Biochemist: A loop threonine sits in the middle of this site, where the binder's first two helices meet the target, a cupin type-2 domain-containing protein from Clostridiaceae.

The target sequence is: MYNTYMMYPCSYCANIPMYNSYGMYSPYDTYSCPCFVDTPRSYNDSDFSMQRSNRYIPFTDEFEYGSRFGSPQSANSNSPIELKDYGPQPFVVNINEATKRNNTFRTALWTGTHLQVTLMSINVGDDIGLEMHPNVDQFIRIEEGQGLVKMGSSKDRLNFRAKAYDDFAIMIPAGTWHNIINTGNRPLKVYSIYAPPQHPHGTVHVTKADAEAAEESHH

The starting design, a 90-residue minibinder, is: MSRYERLSRDVSELMREFEAAADTIDEEALAYYMAARRAMARVNHAYEAAGGLGEEVMFRAAGPEGSRAIERNMRLFERYARLFRERLRQ

Here is the predicted structure of the unmutated complex.
């Protein structure tokens, strides 16, 4: 157990290891930023206090940002919702806000019977990973950043290429090999819809390495 | 002009070169581009963590080990940016 506190990501590295998941496996985390600063002046101070209070504040708003259902401009009582899997209950969210706030490689936001919504953040110089889902159609929308989309009928021949930016949608048919590469200068923030669901309910992969390790353990 | 400022300007130029060529570059050129971008992202992370107040401040905040890592990534950026540009001309 290496760290007990979450570190805030910088503008280039969103998927910084979290305290509890970091030492569970000695994955090939070559995720070495040369940054060793104890960032959090205010972050440490408030994060430490907030760590205990954030754990269970039942949606009492402390920020003027984000909206809760039914209360426009109401005294800034809105606070960002906790990012977790709310499925299969009825759910309404500002998906742009939720997607931009997500700093994990993958977090399931809503898992139902017929579709699943996940949030993803891809570090500068990294990618989602080459994969193919034989029975799942996938929709991906970029909320912030830019990428190169590659698709094809085999993993060795990705002939389809397209640049994609904020507000672009990417439709990936079942059986299509695909990858999205972050070619920009900041984390690529996307949300993905799988139809039908691809990952277990409540899935959180803090880093790409965590996602890869989870895949291997499901053999 | 500091080394960091020169590299920061070169990253902007590298991105423009990539944008212009992205539809036609081969996988090797793409890999060089991405390696350059990863290296510079690490340098930028260190710069921001030190408050964005200059190269000297960044190196002072990083200490000896951090400074060696930053310098290594600056060299990696320069190397892969050069390899990318050479590959574009083939």
């Amino acid at each position: 157990m290496y760290n007990t506190y979450m570190m805030y990501p910088c503008s280039y590295c969103a998927n910084i290891p979290m305290y509890n998941s970091y030492g569970m496996y000695s994955p090939y985390d070559t995720y070495s930023c040369p940054c060793f600063v104890d960032t959090p002046r205010s972050y440490n101070d408030s994060d430490f206090s907030m760590q205990r209070s954030n754990r269970y504040i039942p949606f009492t708003d402390e920020f003027e940002y984000g909206s809760r259902f039914g209360s426009p401009q109401s005294a800034n009582s809105n606070s960002p919702i906790e990012l977790k899997d709310y499925g299969p209950q009825p759910f309404v969210v500002n998906i742009n806000e939720a997607t931009k706030r997500n700093n994990t490689f993958r977090t399931a936001l809503w898992t139902g019977t017929h579709l699943q919504v996940t949030l993803m953040s891809i570090n500068v110089g990294d990618d989602i990973g080459l994969e193919m889902h034989p029975n799942v159609d996938q929709f991906i929308r970029i909320e912030e950043g830019q990428g190169l989309v590659k698709m094809g009928s085999s993993k060795d021949r990705l002939n389809f290429r397209a640049k994609a930016y904020d507000d672009f949608a990417i439709m990936i048919p079942a059986g299509t090999w695909h990858n999205i590469i972050n070619t920009g200068n900041r984390p690529l923030k996307v949300y993905s819809i799988y139809a039908p669901p691809q990952h277990p309910h409540g899935t959180v992969h803090v880093t790409k390495a965590d996602a890869e390790a989870a895949e291997e353990s499901h053999h | 002009m500091s080394r960091y400022e020169r590299l920061s300007r070169d990253v902007s130029e590298l991105m423009r070169e990539f944008e212009a060529a992205a539809d036609t570059i081969d996988e090797e050129a793409l890999a060089y581009y991405m390696a350059a971008r990863r290296a510079m992202a690490r340098v930028n992370h260190a710069y921001e963590a030190a408050g964005g107040l200059g190269e000297e401040v960044m190196f002072r905040a990083a200490g000896p080990e951090g400074s060696r890592a930053i310098e290594r990534n600056m060299r990696l950026f320069e190397r892969y940016a050069r390899l990318f540009r050479e590959r574009l001309r083939q």

Structural biologist: That threonine is the target's T183, on a loop with G184 and N185. Nearby are a loop carrying G125 and strands bearing K150, R161 and K163. Every structure and outcome here is computed, and none is measured. Each round is compared with the baseline, the best design so far.

Biochemist: On the binder, V11 in helix 1 has no steady contact, while E27 in helix 2 forms salt bridges with target K150 and R161. What is your estimate for V11->E + E27->D?

Structural biologist: Weaker binding, by this estimate. E11 finds no partner, D27 reaches only K150, and the binder shifts, taking its Y33 and M34 off target T183. Either mutation could be responsible.

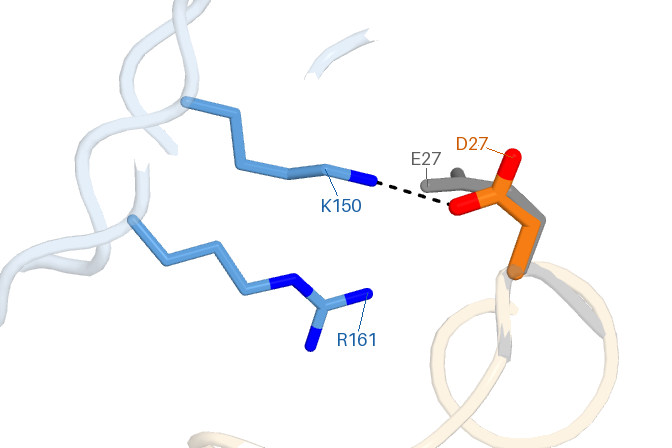
E27->D near target K150 and R161, the old binder overlaid on the new pose, with the old side chain gray, the new orange and target residues blue. Throughout, dashed lines are the polar contacts of just the one model drawn; the text counts only contacts that most of the models share.

Biochemist: Binder E48, in helix 2, hydrogen-bonds to target S11 and rests against Y12. Does E48->D improve the fit?

Structural biologist: No, predicted binding is about the same. The shorter aspartate holds no steady contact, and binder N44 also leaves Y12, so this edge of the interface seems dispensable.

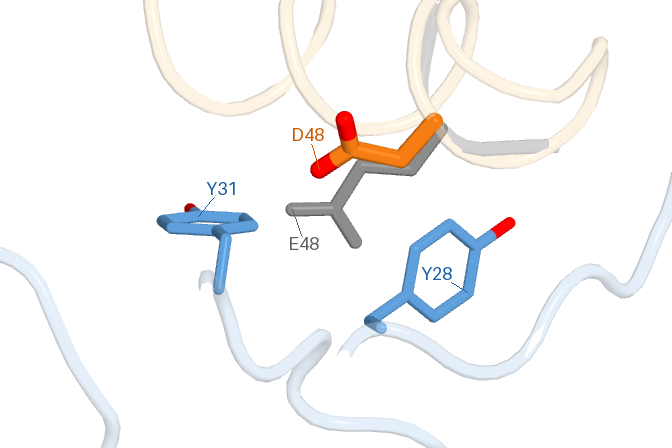
E48->D with target Y28 and Y31, the old binder overlaid on the new pose.

Biochemist: Binder H45, in helix 2, lies against target C10, C33 and C35, and V11 is free. Would V11->E + H45->F help or hurt?

Structural biologist: Hurt, the prediction says. No reliable pose emerges, so contacts can't explain it. Both setbacks so far include E11, but it never appears alone.

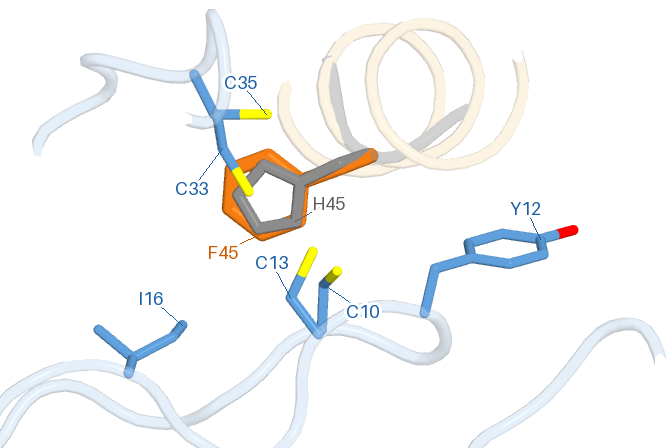
H45->F near target C10, C33 and C35, the variant overlaid on the earlier pose.

Biochemist: Binder F18, in helix 1, leans on target T183. Tell me what F18->E does to affinity.

Structural biologist: Lowers it, in the model. E18 still touches T183 and gains a salt bridge to target K163, but binder E19 loses its backbone hydrogen bond to that lysine and binder M34 leaves T183. The charge pair probably can't replace a hydrophobic ring here.

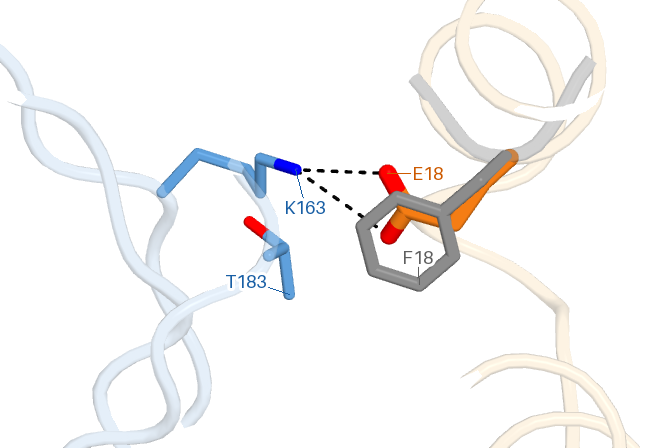
F18->E with target K163 and T183, the old binder overlaid on the new pose.

Biochemist: Binder R37, in helix 2, hydrogen-bonds to the backbone of target T183 and G184 and presses against N185. What consequence does R37->M have?

Structural biologist: Predicted binding becomes far stronger, and this is the new baseline. The pose adjusts, and M37 keeps the N185 contact without those hydrogen bonds. Stripping water from a charged arginine may cost more than its bonds repay, whereas methionine fills the space cheaply.

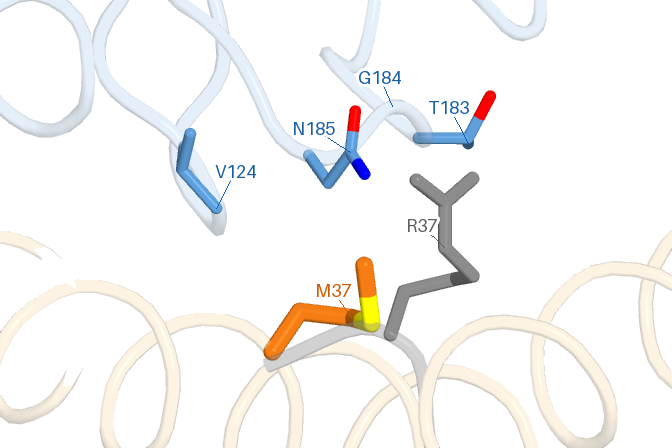
R37->M beside target T183, G184 and N185.

Biochemist: Binder M15, in helix 1, covers target G184 and N185. Would M15->R hurt how the binder sticks?

Structural biologist: Yes, it's predicted to hurt. R15 hydrogen-bonds to target Q146 and N185 but no longer covers G184, while binder E19 gains a bond to Q146 and stops packing against K163. Close nonpolar contact seems worth more here than added hydrogen bonds.

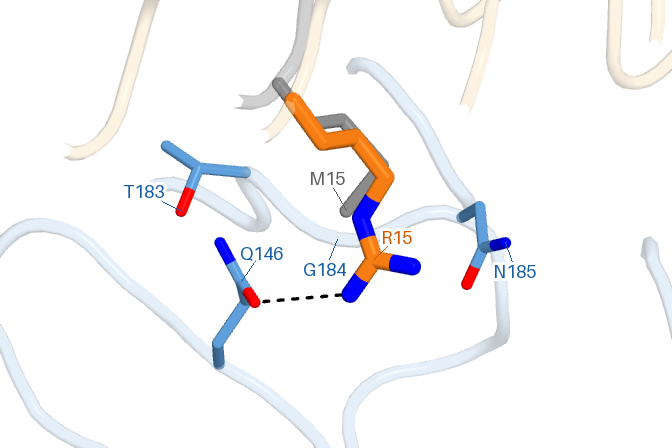
M15->R among target Q146, G184 and N185.

Biochemist: In helix 2, binder L30 only grazes target L148, K150 and I181, and R42 rests on target C35. Does L30->F + R42->L strengthen, weaken or preserve binding?

Structural biologist: Weakens it, by this estimate. F30 settles against L148, I181 and T183, L42 merely brushes target D29, and binder I25 loses its backbone hydrogen bond to target R161. The ring may nudge the binder out of register, though the mutations can't be separated.

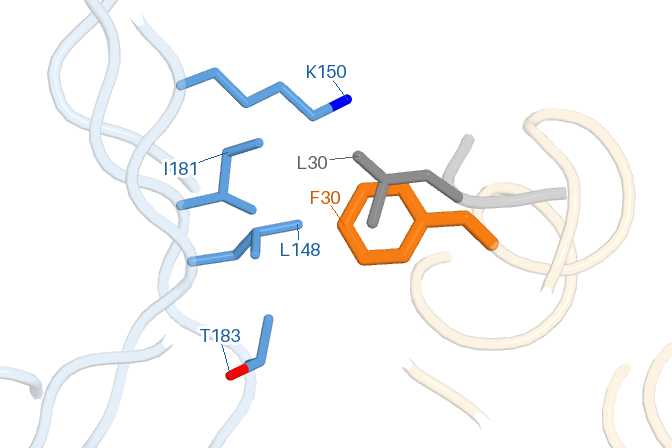
L30->F with target L148, I181 and T183.

Biochemist: Back to binder M15, over target G184 and N185. Does M15->E improve complementarity?

Structural biologist: No, modelled binding worsens. E15 touches N185 but, like arginine, gives up G184. Both charges fare worse, which suggests this position wants a nonpolar side chain.

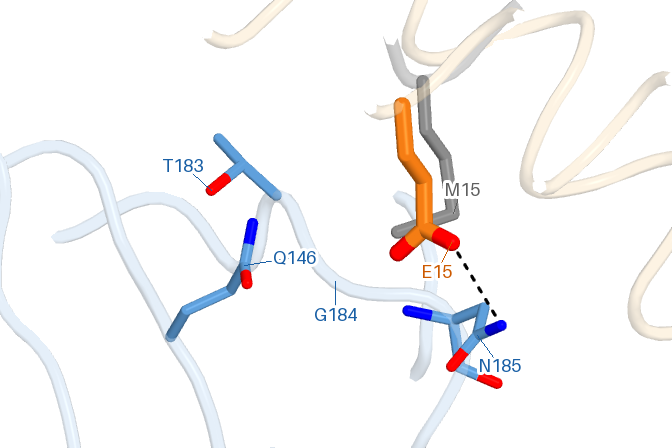
M15->E near target G184 and N185.

Biochemist: Binder E27 pairs with target K150 and R161. Would reversing the charge with E27->K help or hurt?

Structural biologist: Neither, really, as computed. K27 makes no lasting contact, so both salt bridges go at little cost. They may be exposed enough that water competes well for them.

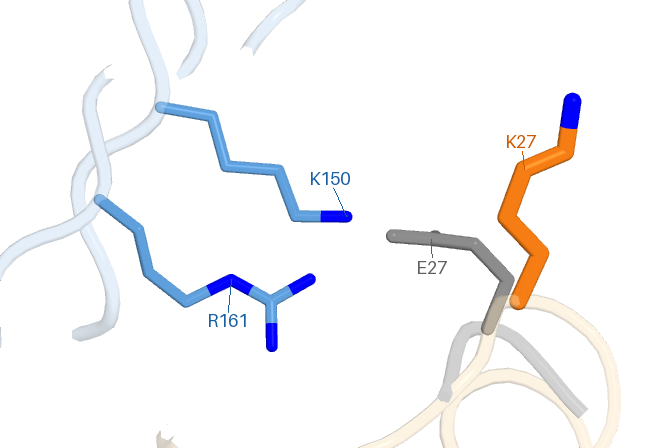
E27->K near target K150 and R161.

Biochemist: Binder A62, in helix 3, has no steady contact with the target. Tell me what A62->G does to affinity.

Structural biologist: Leaves it about unchanged, by prediction. G62 makes no contact either. The pose moves, bringing binder L30, A31 and R38 to target Y43, R41 and T39 respectively, with no evident benefit. We keep the baseline.

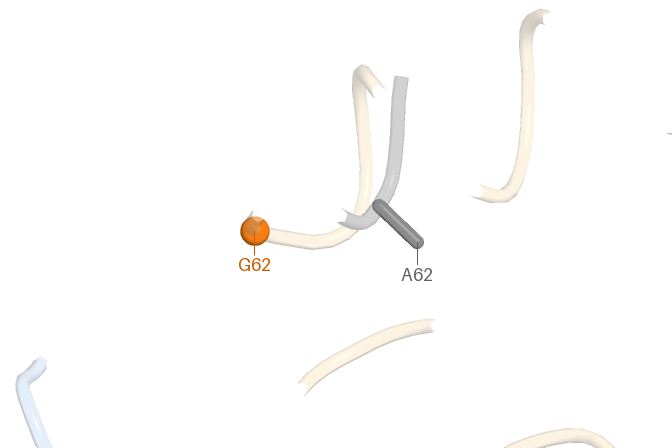
A62->G, the old binder overlaid on the new pose, with no target residue close enough to draw.

Biochemist: Binder I70, in helix 4, just brushes target F36. What follows from I70->F?

Structural biologist: Very little; expected binding is about the same. F70 finds no steady partner, although binder M40 now meets target N185. Position 70 is probably too peripheral for extra bulk to help.

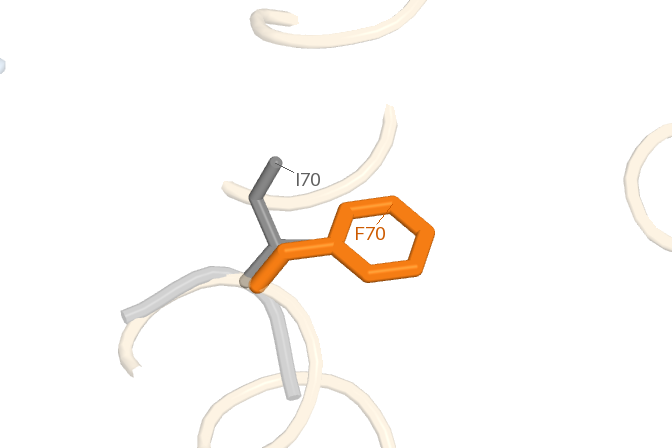
I70->F, the old binder overlaid on the new pose, with no target residue near enough to show.

Biochemist: Binder E27 still bridges target K150 and R161, and N44, in helix 2, sits on target Y12. Would E27->D + N44->R hurt?

Structural biologist: No, it's predicted to help, and both mutations join the baseline. D27 pairs with K150 alone, R44 hydrogen-bonds to the backbone of target N185, and binder H45 moves from target C10 to Y12. The new bond might contribute, but neither mutation is isolated.

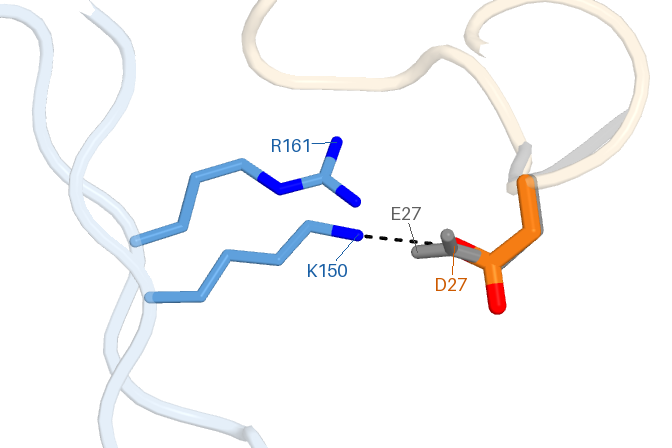
E27->D with target K150 and R161, the old binder overlaid on the new pose.

Biochemist: In helix 2, binder A41 touches target V124, and H45 lies against target Y12 and P34. What is your estimate for A41->L + H45->E?

Structural biologist: Weaker, by this estimate. L41 gains no partner beyond V124, and E45 has no steady contact. Crowding at 41 or the loss of histidine's packing could each explain it.

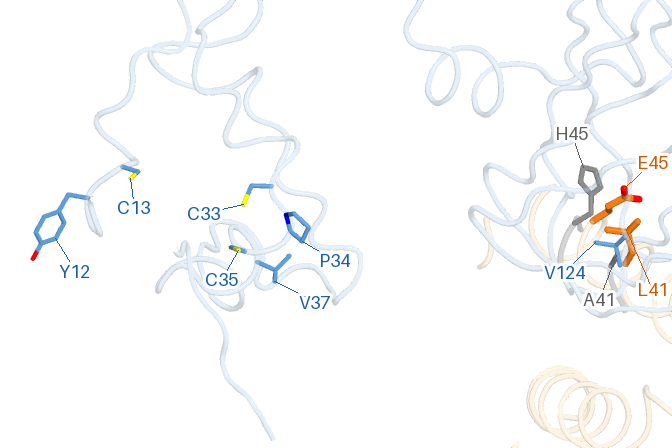
A41->L + H45->E near target Y12, P34 and V124.

Biochemist: Binder V11 now grazes target N185, while Y33, in helix 2, packs against target T183 and hydrogen-bonds to its backbone. Does V11->I + Y33->W improve the fit?

Structural biologist: No, predicted binding is far worse. I11 has no stable contact, and W33 hardly reaches T183. Tryptophan lacks tyrosine's hydroxyl, so I suspect the lost hydrogen bond and packing, though I11 may share the blame.

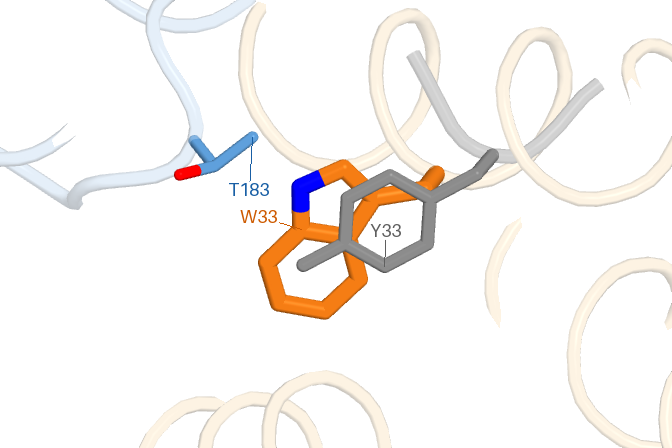
Y33->W beside target T183.

Biochemist: Binder M34, in helix 2, rests on target G125, D126 and I181. Would M34->R help or hurt?

Structural biologist: Help, in the model, and it becomes the baseline. R34 still packs on G125 and I181, adding a hydrogen bond to the G125 backbone and a salt bridge to target D127, while binder H45 leaves target P34. Arginine's stem apparently does methionine's job while its tip finds an acidic partner, which it lacked at position 37.

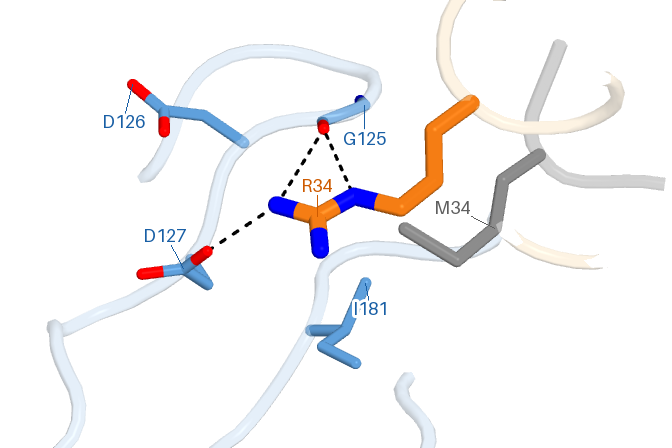
M34->R with target G125, D126, D127 and I181.

Biochemist: Binder R44 bonds to the backbone of target N185, close to the like charge of target R186. Tell me what the reversion R44->N does to affinity.

Structural biologist: Leaves it much the same, as predicted. N44 returns to target Y12, and binder E48 regains target S11 and Y12. The two arrangements seem to trade evenly, which cautions against crediting R44 for the earlier gain. The baseline retains it.

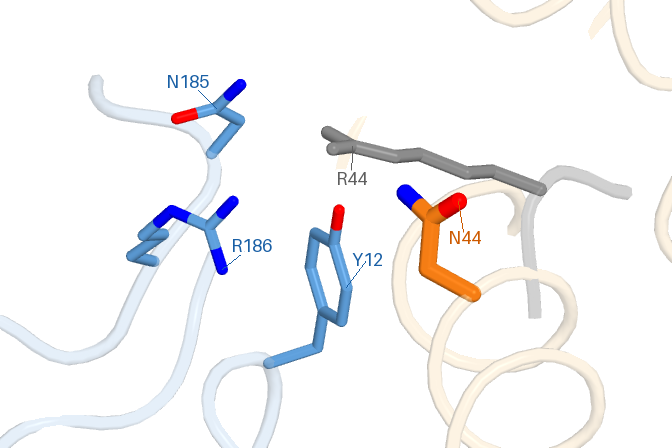
R44->N among target Y12, N185 and R186.

Biochemist: Binder R34 engages target G125, D127 and I181, and M37 rests on target N185. What consequence does R34->E + M37->L have?

Structural biologist: Computed binding becomes far weaker. E34 keeps the packing but loses the hydrogen bond and salt bridge, and L37 touches target T183 instead of N185. An acid beside target D126 and D127 is plausibly repelled, but the branched leucine may also fit poorly.

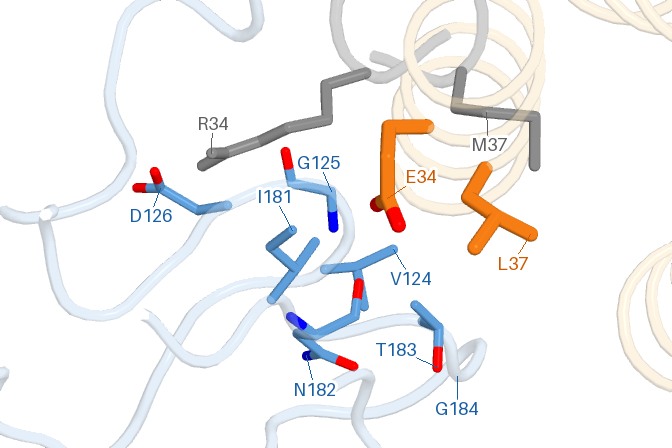
R34->E + M37->L near target G125, D126, I181 and T183.

Biochemist: Which design comes out best overall?

Structural biologist: The one carrying E27->D + M34->R + R37->M + N44->R. It is predicted to bind far better than the start, with a confidently modelled interface.

Its sequence is: MSRYERLSRDVSELMREFEAAADTIDDEALAYYRAAMRAMARVRHAYEAAGGLGEEVMFRAAGPEGSRAIERNMRLFERYARLFRERLRQ

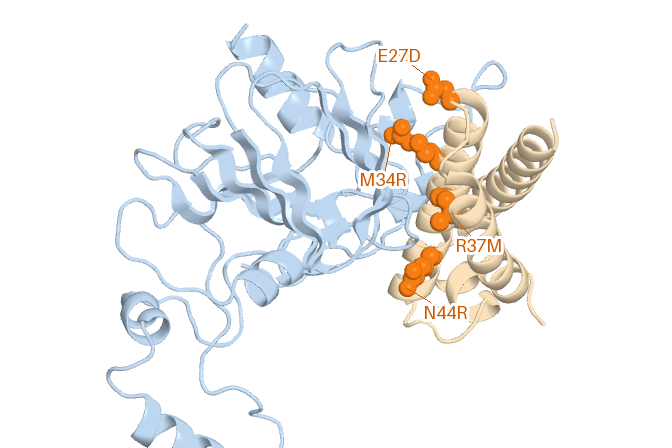
The final complex, target pale blue and binder pale orange, with side chains that differ from the start as orange spheres.

Biochemist: So what does this target want from a binder?

Structural biologist: The predictions favor uncharged side chains around the target's T183 to N185 loop: methionine at binder positions 15 and 37, phenylalanine at 18 and probably tyrosine at 33, bonding to the backbone. At 34 they favor arginine, reaching across target G125 to D127. Binder E19 holds target K163 and Y165, and binder A22 and I25 make backbone hydrogen bonds to R161, contacts that seem worth preserving. Positions 27, 44, 48, 62 and 70 look more tolerant.

They disfavor the charges tried at 15, 18 and 37, even when those bring hydrogen bonds or a salt bridge. An acid at 34, extra bulk at 30, 33 or 41, and replacements at 11, 42 or 45 also look risky, though that evidence comes only from paired mutations.